Scientist: The target is an archaeal hydrogenase maturation protease: MTLLVLGLGNDLLGDDGIGLLAAASLEGHLGSRVEIARSGRSGLYLVEELEGYDDAIILDSVLGEQPGRVRELPAAALRPLGPSAHYAGLPEALALARSAGLRVPGRLRIFAVEIGVVQTIGSTPSLAVRSAVDGLVALVKETASAWGYLPTREAIHA

The starting design is a 74-residue minibinder: SEKGISKEEFIRIVLKYYMAANKFTDIEESEDFFEKLYDRASPEQLKAVIELGKEILREYEEEMRRRGLLRYFN

A model of the two together, with the target as the first chain:
Amino acid sequence: MTLLVLGLGNDLLGDDGIGLLAAASLEGHLGSRVEIARSGRSGLYLVEELEGYDDAIILDSVLGEQPGRVRELPAAALRPLGPSAHYAGLPEALALARSAGLRVPGRLRIFAVEIGVVQTIGSTPSLAVRSAVDGLVALVKETASAWGYLPTREAIHA
Amino acid sequence: SEKGISKEEFIRIVLKYYMAANKFTDIEESEDFFEKLYDRASPEQLKAVIELGKEILREYEEEMRRRGLLRYFN
């Protein structure tokens, strides 16, 4: 089984790069069964990025009122009428791809950091948003462990 | 054809179902996606994709009724 941790965003747009930064911080830290990647793609092209993995975790940003707040995007947010339009239809697209014989993730979680509307071109993420990296990393490790990709504390000492 | 349905007919059918439920998706992006599925799938898998597409639309219509928005599709 192989897990993809996919950071999304644009590192030229300030806080919108937080998913890319969090993915970069995990590079080399989760072992050989977890692949870390970064992408600026969206929509149905995400199915291409996700193909070949049994499970996936997406790290992204979302517009919100409390920059730096970490949240999971619930299944309702991924429906065609959900508040996160760029993920709308993704679960359906993955199901269609799977029924056509493509190997795509059977489990998908999306963790997003709230960011503000105004972003400075060419800047790095703000302090408030950068402070979310540890929270994202913890969620990734908890999920990867729960899915059996990381050794438990007990397995580490065996 | 060897798949039991032409690529053009398959795309026409599944695009109809998918775009009805996903109106914000780009049409060319959706066509590229379904063309890839057609090229990779067996005839039995193509039938399964069509049936799942119908179910996706049906579930979408049920949610629209629940929200009082089904009039957009009449």
């Amino acid at each position: 089984m192989t897990l993809l941790v996919l950071g999304l965003g644009n590192d030229l747009l300030g806080d919108d790069g937080i998913g890319l930064l969090a993915a970069a911080s995990l590079e080399g830290h989760l072992g050989s069964r977890v692949e870390i990647a970064r992408s600026g793609r969206s929509g149905l092209y995400l199915v291409e990025e996700l193909e070949g993995y049994d499970d996936a975790i997406i790290l992204d940003s979302v517009l919100g009122e409390q920059p730096g707040r970490v949240r999971e995007l619930p299944a309702a947010a991924l429906r065609p009428l959900g508040p996160s339009a760029h993920y709308a239809g993704l679960p359906e697209a993955l199901a269609l791809a799977r029924s056509a014989g493509l190997r795509v993730p059977g489990r998908l979680r999306i963790f997003a950091v709230e960011i503000g509307v105004v972003q400075t071109i060419g800047s790095t993420p703000s302090l408030a948003v950068r402070s979310a990296v540890d929270g994202l990393v913890a969620l990734v490790k908890e999920t990867a462990s729960a899915w059996g990709y990381l050794p438990t504390r007990e397995a580490i000492h065996a | 054809s060897e798949k039991g349905i032409s690529k053009e007919e398959f795309i026409r059918i599944v695009l109809k179902y998918y775009m009805a439920a996903n109106k914000f998706t780009d049409i060319e992006e959706s066509e590229d996606f379904f063309e890839k599925l057609y090229d990779r799938a067996s005839p039995e898998q193509l039938k399964a994709v069509i049936e799942l597409g119908k179910e996706i639309l049906r579930e979408y219509e049920e949610e629209m009724r629940r929200r009082g928005l089904l009039r957009y599709f009449n």

Where do they meet?

Colleague: All structures and binding outcomes here are computed, not measured. The binder covers a hydrophobic patch formed by target Leu44, Val47, Ala93, Leu96, Ala97, Ala100 and Leu102. Target Glu48, Glu51 and Glu92 lie at its rim, and a loop carrying target Arg79, Pro80 and Leu81 lies alongside. The starting design is our first lead.

Scientist: What does Leu37Ile + Ala41Ile do to the binder?

Colleague: It ranks far worse, with no reliable placement on the target. In the lead, binder Leu37 nestles among target Leu96, Ala97, Ala100 and Leu102, and binder Ala41 meets target Ala100. Isoleucine branches close to the backbone and may fit either spot poorly.

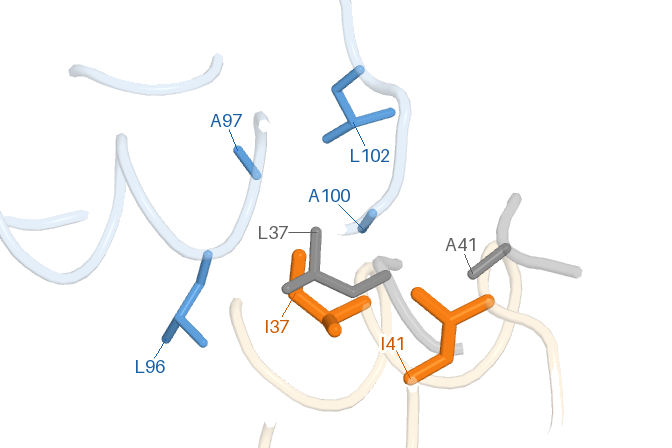
Leu37Ile + Ala41Ile near target Leu96, Ala97, Ala100 and Leu102, with old side chains gray, new ones orange and target residues blue. Dashes in these pictures mark polar contacts in a single prediction; some don't hold up in repeat predictions, and the text doesn't count them.

Scientist: And Phe33Trp + Leu37Tyr + Leu52Ile?

Colleague: Far worse, and the binding mode becomes uncertain. Binder Phe33 normally spans target Leu44, Val47, Ala93, Leu96 and Ala97, while binder Leu52 rests against target Ala95 and Leu96. Bigger rings at 33 and 37 could crowd the patch.

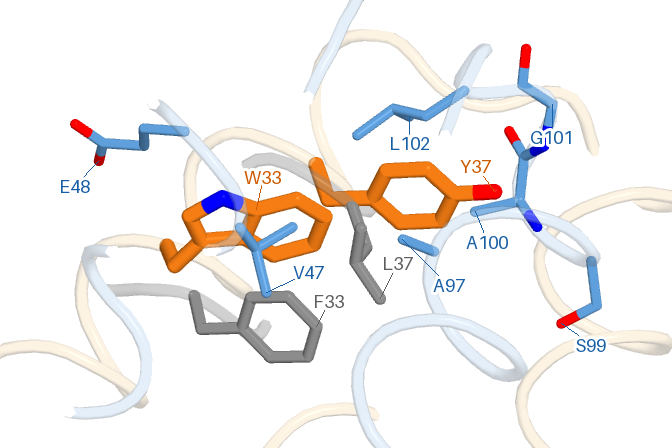
Phe33Trp + Leu37Tyr overlaid on the lead's pose, near target Val47, Ala97, Ala100 and Leu102.

Scientist: How about Arg40Val + Val49Tyr + Ile56Asn?

Colleague: This variant ranks far worse and has no dependable pose. Valine cannot form binder Arg40's salt bridge to target Glu51. Tyrosine adds bulk where binder Val49 meets target Ser99 and Ala100, and asparagine is polar where binder Ile56 lies against target Glu92 and Leu96. Any of these could matter.

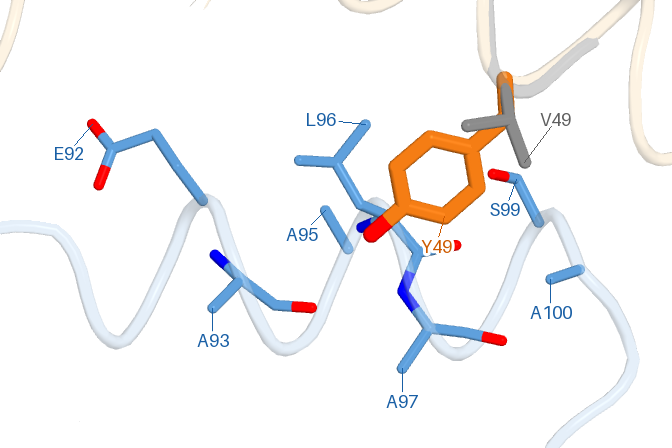
Val49Tyr overlaid on the lead's pose, near target Leu96, Ser99 and Ala100.

Scientist: What about Ser30Phe + Phe33Gln + Arg40Thr?

Colleague: Again far worse, without a clear docking position. Binder Ser30 only grazes target Leu44, so a ring there is a big addition. Glutamine at 33 offers an amide to a greasy surface, and threonine at 40 lacks the charge to pair with target Glu51.

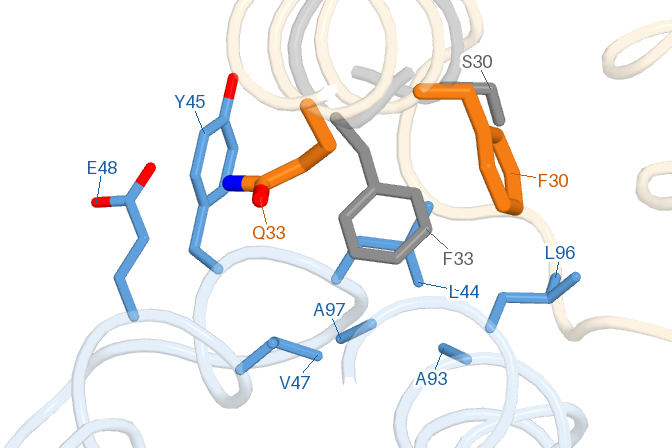
Phe33Gln + Ser30Phe overlaid on the lead's pose, near target Leu44, Val47 and Leu96.

Scientist: Suppose we take Lys36His + Leu52Phe.

Colleague: That ranks worse. Binder Lys36's salt bridge to target Glu51 becomes a histidine hydrogen bond, probably a weaker pairing, plus contact with target Glu48. Binder Phe52 keeps target Leu96 but loses Ala95. Elsewhere, binder Phe24 reaches target Leu44, Gly89 and Ala93, while binder Tyr18 loses its contact with target Leu44 and its hydrogen bond to the Gly89 backbone.

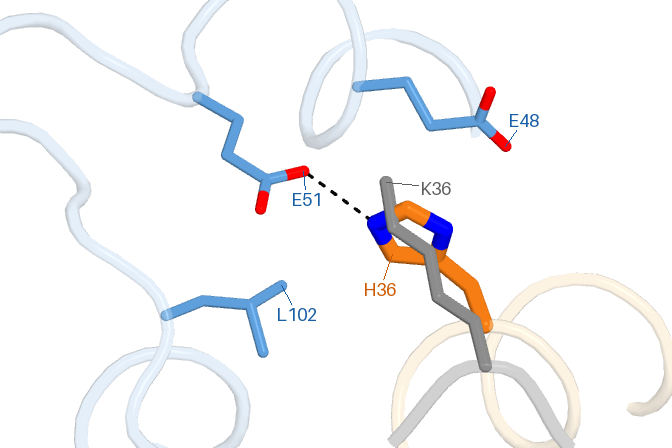
Lys36His beside target Glu48, Glu51 and Leu102.

Scientist: Where does Phe33Leu + Lys36Glu land?

Colleague: It ranks far worse, and the model cannot place it with confidence. Leucine stays hydrophobic but offers less surface than a ring. Glutamate at binder position 36 would face target Glu51, likely turning attraction into repulsion.

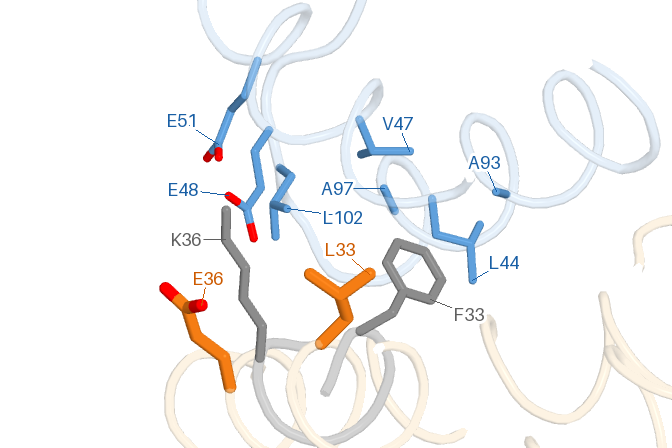
Phe33Leu + Lys36Glu overlaid on the lead's pose, near target Leu44, Val47, Glu48 and Glu51.

Scientist: And Gln45Arg + Leu52Ala?

Colleague: The pair ranks far worse. Binder Arg45 keeps glutamine's contact with target Ala100, reaches Gly101 and hydrogen-bonds to the Ser99 backbone. Binder Ala52, however, loses target Ala95 and hardly reaches Leu96. Binder Lys23 gains a salt bridge to target Glu92, and binder Phe24 meets target Leu44 as binder Tyr18 and Thr25 leave it. The new contacts apparently don't repay the losses.

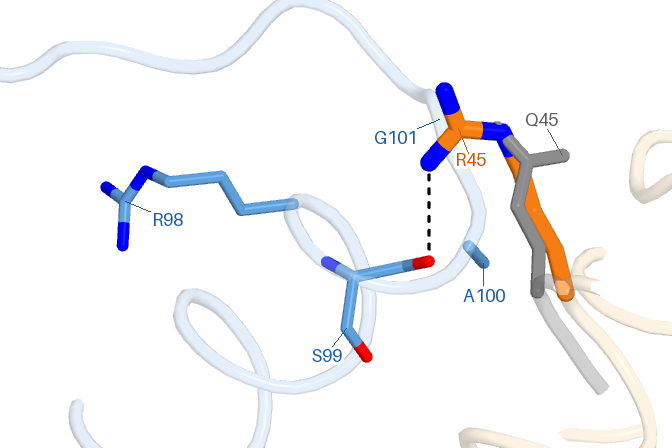
Gln45Arg beside target Ser99, Ala100 and Gly101.

Scientist: What happens with Phe33Met + Ala48His + Ile56Arg?

Colleague: It comes out far worse, with its position unresolved. Flexible methionine may not reproduce the flat face of binder Phe33. Histidine adds bulk where binder Ala48 just brushes target Ser99. Arginine at 56 could in principle pair with target Glu92, but would also bring charge beside target Leu96.

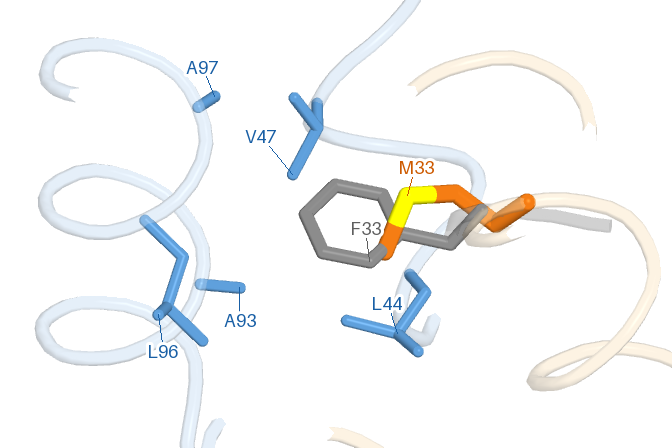
Phe33Met overlaid on the lead's pose, near target Leu44, Val47, Ala93 and Leu96.

Scientist: How does Lys36Arg + Leu37Phe + Met64Lys fare?

Colleague: Far worse than the current lead, with no trustworthy pose. Position 36 stays positive, so suspicion falls more on the ring at 37, or on the charge replacing binder Met64 against target Leu81. This variant can't separate them.

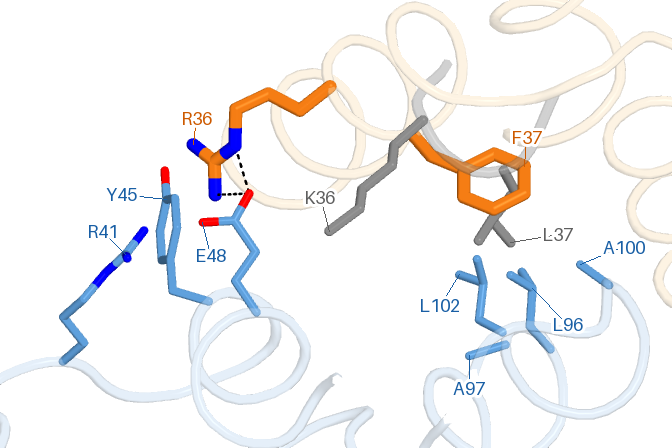
Leu37Phe + Lys36Arg near target Glu48, Leu96, Ala100 and Leu102.

Scientist: And Ile56Gly + Tyr60Asp + Glu63Asp, all in the binder's third helix?

Colleague: They rank far worse. The binder shifts, and none of the new residues holds a lasting contact. Position 56 loses target Glu92 and Leu96, position 60 loses target Pro80 and Leu81, and position 63 loses its salt bridge to target Arg79. Glycine and aspartate are also poor helix formers, which may contribute.

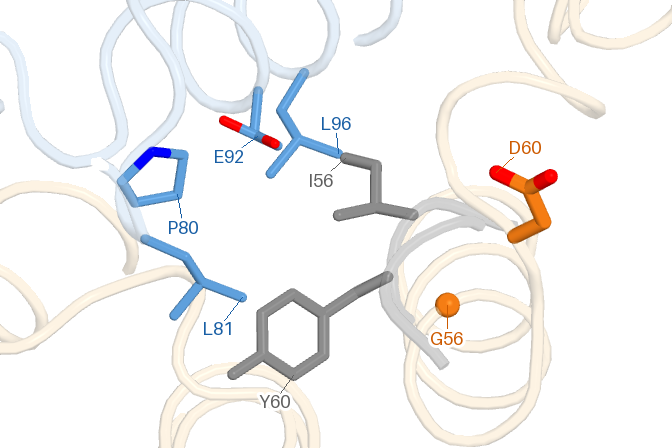
Ile56Gly + Tyr60Asp near target Pro80, Leu81, Glu92 and Leu96.

Scientist: What of Ser30Ala + Phe34Asn + Glu63Trp?

Colleague: The ranking is far worse and the docking uncertain. Alanine is a small change, but asparagine removes the ring that binder Phe34 sets against target Leu96. Tryptophan at 63 also gives up the charge that pairs with target Arg79.

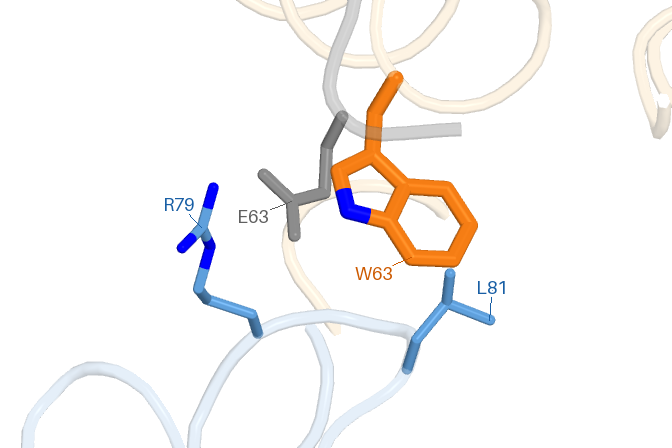
Glu63Trp overlaid on the lead's pose, near target Arg79 and Leu81.

Scientist: And Leu52Ala + Ile56Thr + Arg67Asp?

Colleague: This one ranks worse. Binder Ala52 only skims target Leu96, binder Thr56 lets go of target Glu92 and Leu96, and binder Asp67 loses arginine's contact with target Leu81. Binder Lys23 and Phe24 again engage as Tyr18 loses contacts. Thinner coverage of target Leu96 is a plausible cost, though the contacts don't explain why the drop is smaller than with Gln45Arg + Leu52Ala.

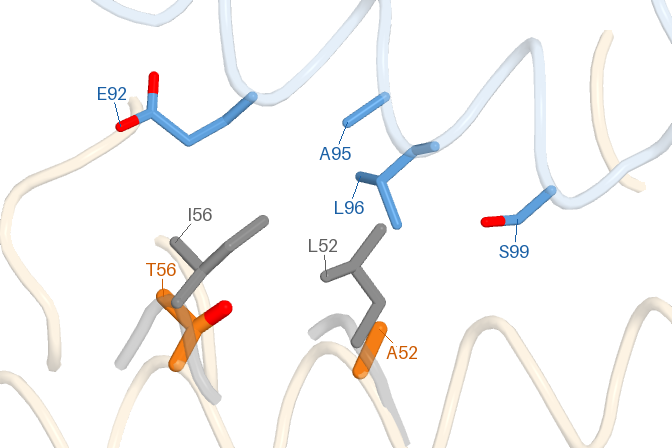
Leu52Ala + Ile56Thr near target Glu92, Ala95 and Leu96.

Scientist: What does Glu29Trp + Ile56Leu give?

Colleague: A variant that ranks far worse and finds no convincing placement. Binder Glu29 hydrogen-bonds to the backbone of target Leu44 and leans on Tyr45. Tryptophan lacks that carboxylate and needs more room. Leucine at 56 looks milder, but isn't tested alone.

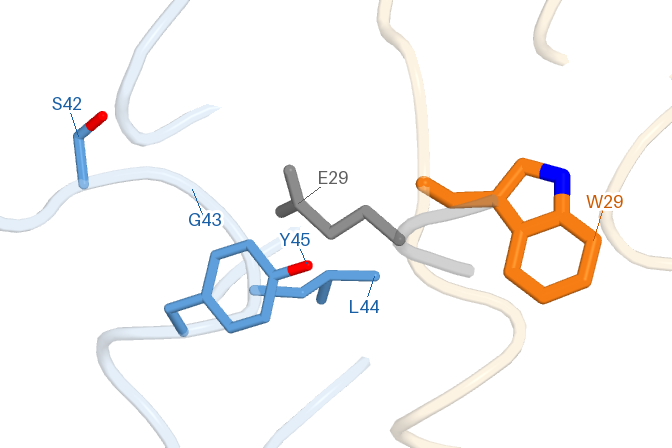
Glu29Trp overlaid on the lead's pose, near target Gly43, Leu44 and Tyr45.

Scientist: How about Ser30Lys + Gly53Phe?

Colleague: It ranks far worse, and its pose is in doubt. Binder Ser30 and Gly53 lie just within reach of target Leu44 and Leu96, respectively. Such light contact needn't mean spare room, and large replacements may clash with the target or disturb the binder's fold.

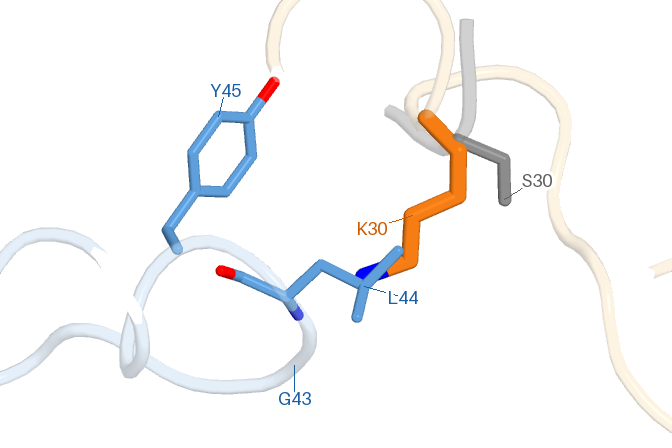
Ser30Lys overlaid on the lead's pose, near target Gly43, Leu44 and Tyr45.

Scientist: And Leu15Ile + Leu70Pro?

Colleague: This ranks better and becomes the current lead. Neither position touches the target steadily, before or after, and binder Asn22 loses its contact with target Pro80, so the contacts don't explain the gain. Isoleucine in the first helix or proline in the terminal loop might subtly alter the binder's shape.

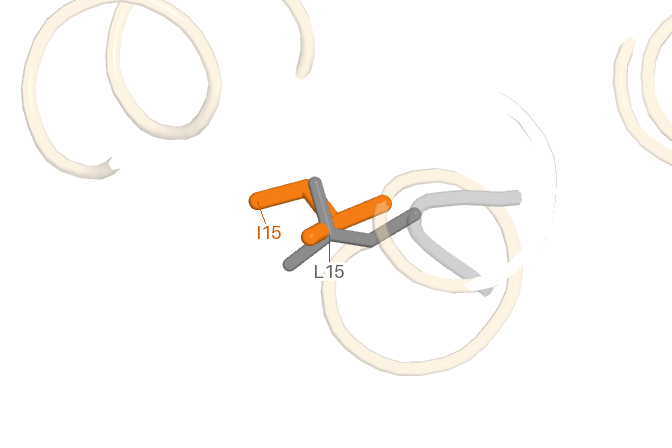
Leu15Ile, with no target residue close enough to be drawn.

Scientist: On that lead, what does Leu37Phe + Glu63Asp do?

Colleague: It ranks far worse, with no settled binding mode. Aspartate shortens binder Glu63, which in this lead touches target Leu81. Phenylalanine may fit leucine's niche by target Ala97 and Ala100 poorly. That would agree with the other variants at 37, although each carries additional substitutions.

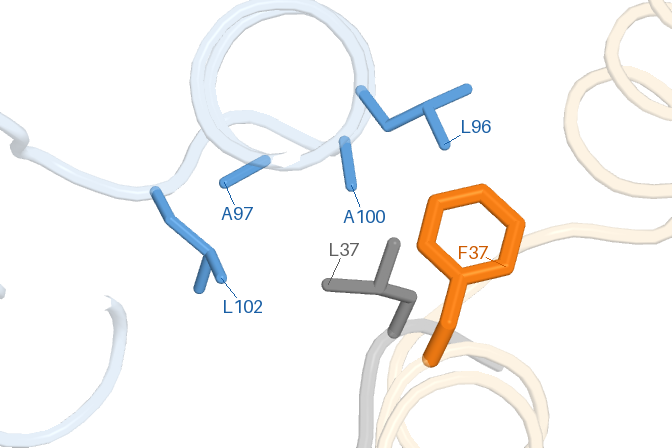
Leu37Phe beside target Leu96, Ala97, Ala100 and Leu102.

Scientist: And Ile13Lys + Tyr18Leu + Glu55Lys?

Colleague: The combination ranks better and takes over as the current lead. Binder Leu18 keeps target Leu96 but gives up tyrosine's contact with Leu44 and hydrogen bond to the Gly89 backbone. Binder Phe24 now meets target Leu44, and binder Lys23 forms a salt bridge with target Glu92. Binder Thr25 leaves target Leu44, and binder Tyr60 and Glu63 leave target Leu81.

The smaller side chain at 18 may make room for the loop carrying Lys23 and Phe24, but those residues also engage in variants that rank worse. The new lysines have no lasting target contact, though they could suit the acidic rim from a distance. No single substitution can take the credit.

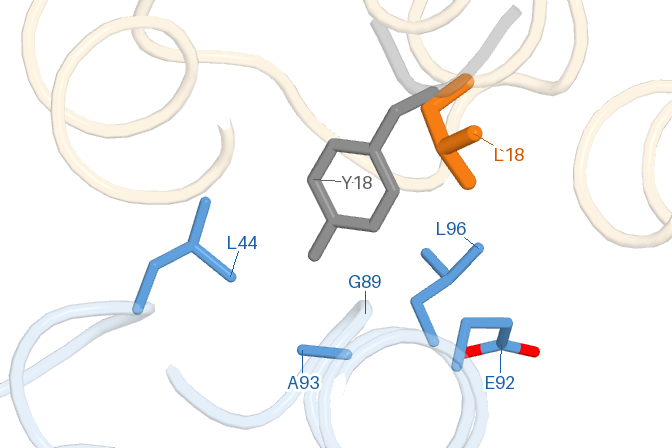
Tyr18Leu near target Leu44, Gly89, Glu92 and Leu96.

Scientist: From there, what about Leu18Asn + Glu29Met + Ala41Gly?

Colleague: That ranks far worse and cannot be positioned reliably. Asparagine makes binder position 18 polar beside target Leu96. Methionine cannot replace binder Glu29's hydrogen bond to the target Leu44 backbone, and glycine removes the methyl group that meets target Ala100.

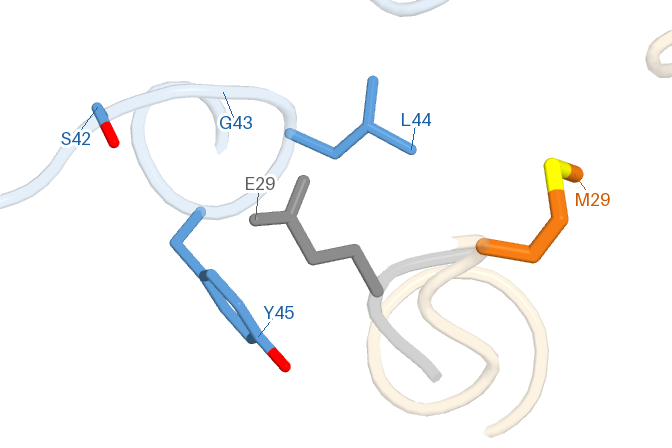
Glu29Met overlaid on the lead's pose, near target Gly43, Leu44 and Tyr45.

Scientist: Which design is best overall?

Colleague: The one carrying Ile13Lys + Leu15Ile + Tyr18Leu + Glu55Lys + Leu70Pro. It ranks far better than the start, and its interface is predicted with confidence.

Its sequence is: SEKGISKEEFIRKVIKYLMAANKFTDIEESEDFFEKLYDRASPEQLKAVIELGKKILREYEEEMRRRGLPRYFN

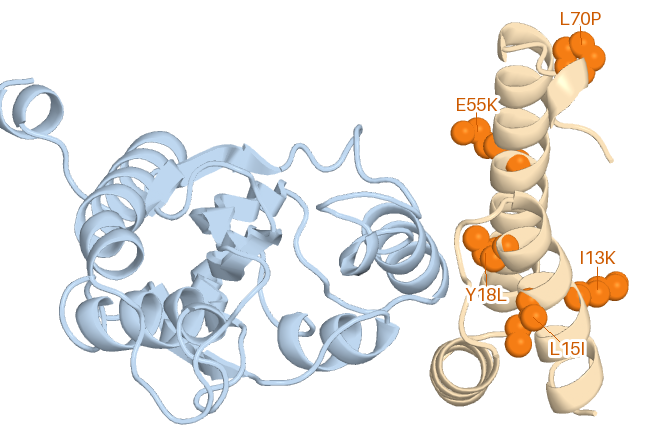
The final complex, with the target pale blue, the binder pale orange and side chains that differ from the start as orange spheres.

Scientist: So what does this target want from a binder?

Colleague: The predictions favor closely fitted hydrophobic coverage of target Leu96 and its neighbors. Binder Phe33 and Leu37 sit at the center, surrounded by Leu18, Phe24, Phe34, Leu52 and Ile56, with small Ala41 and Val49 against target Ala100. At the rim, they favor positive side chains, with binder Lys36 and Arg40 facing target Glu51 and binder Lys23 facing target Glu92. They also favor a hydrogen-bond acceptor at binder position 29 for the target Leu44 backbone.

They disfavor reshaping 33 or 37, shrinking 52 or 56, putting polar groups against the patch, adding bulk at 30 or 53, and placing an acid opposite target Glu51. Since substitutions always come in groups, these are inferences. The predicted gains come from leaving the central residues intact and changing positions around or away from them.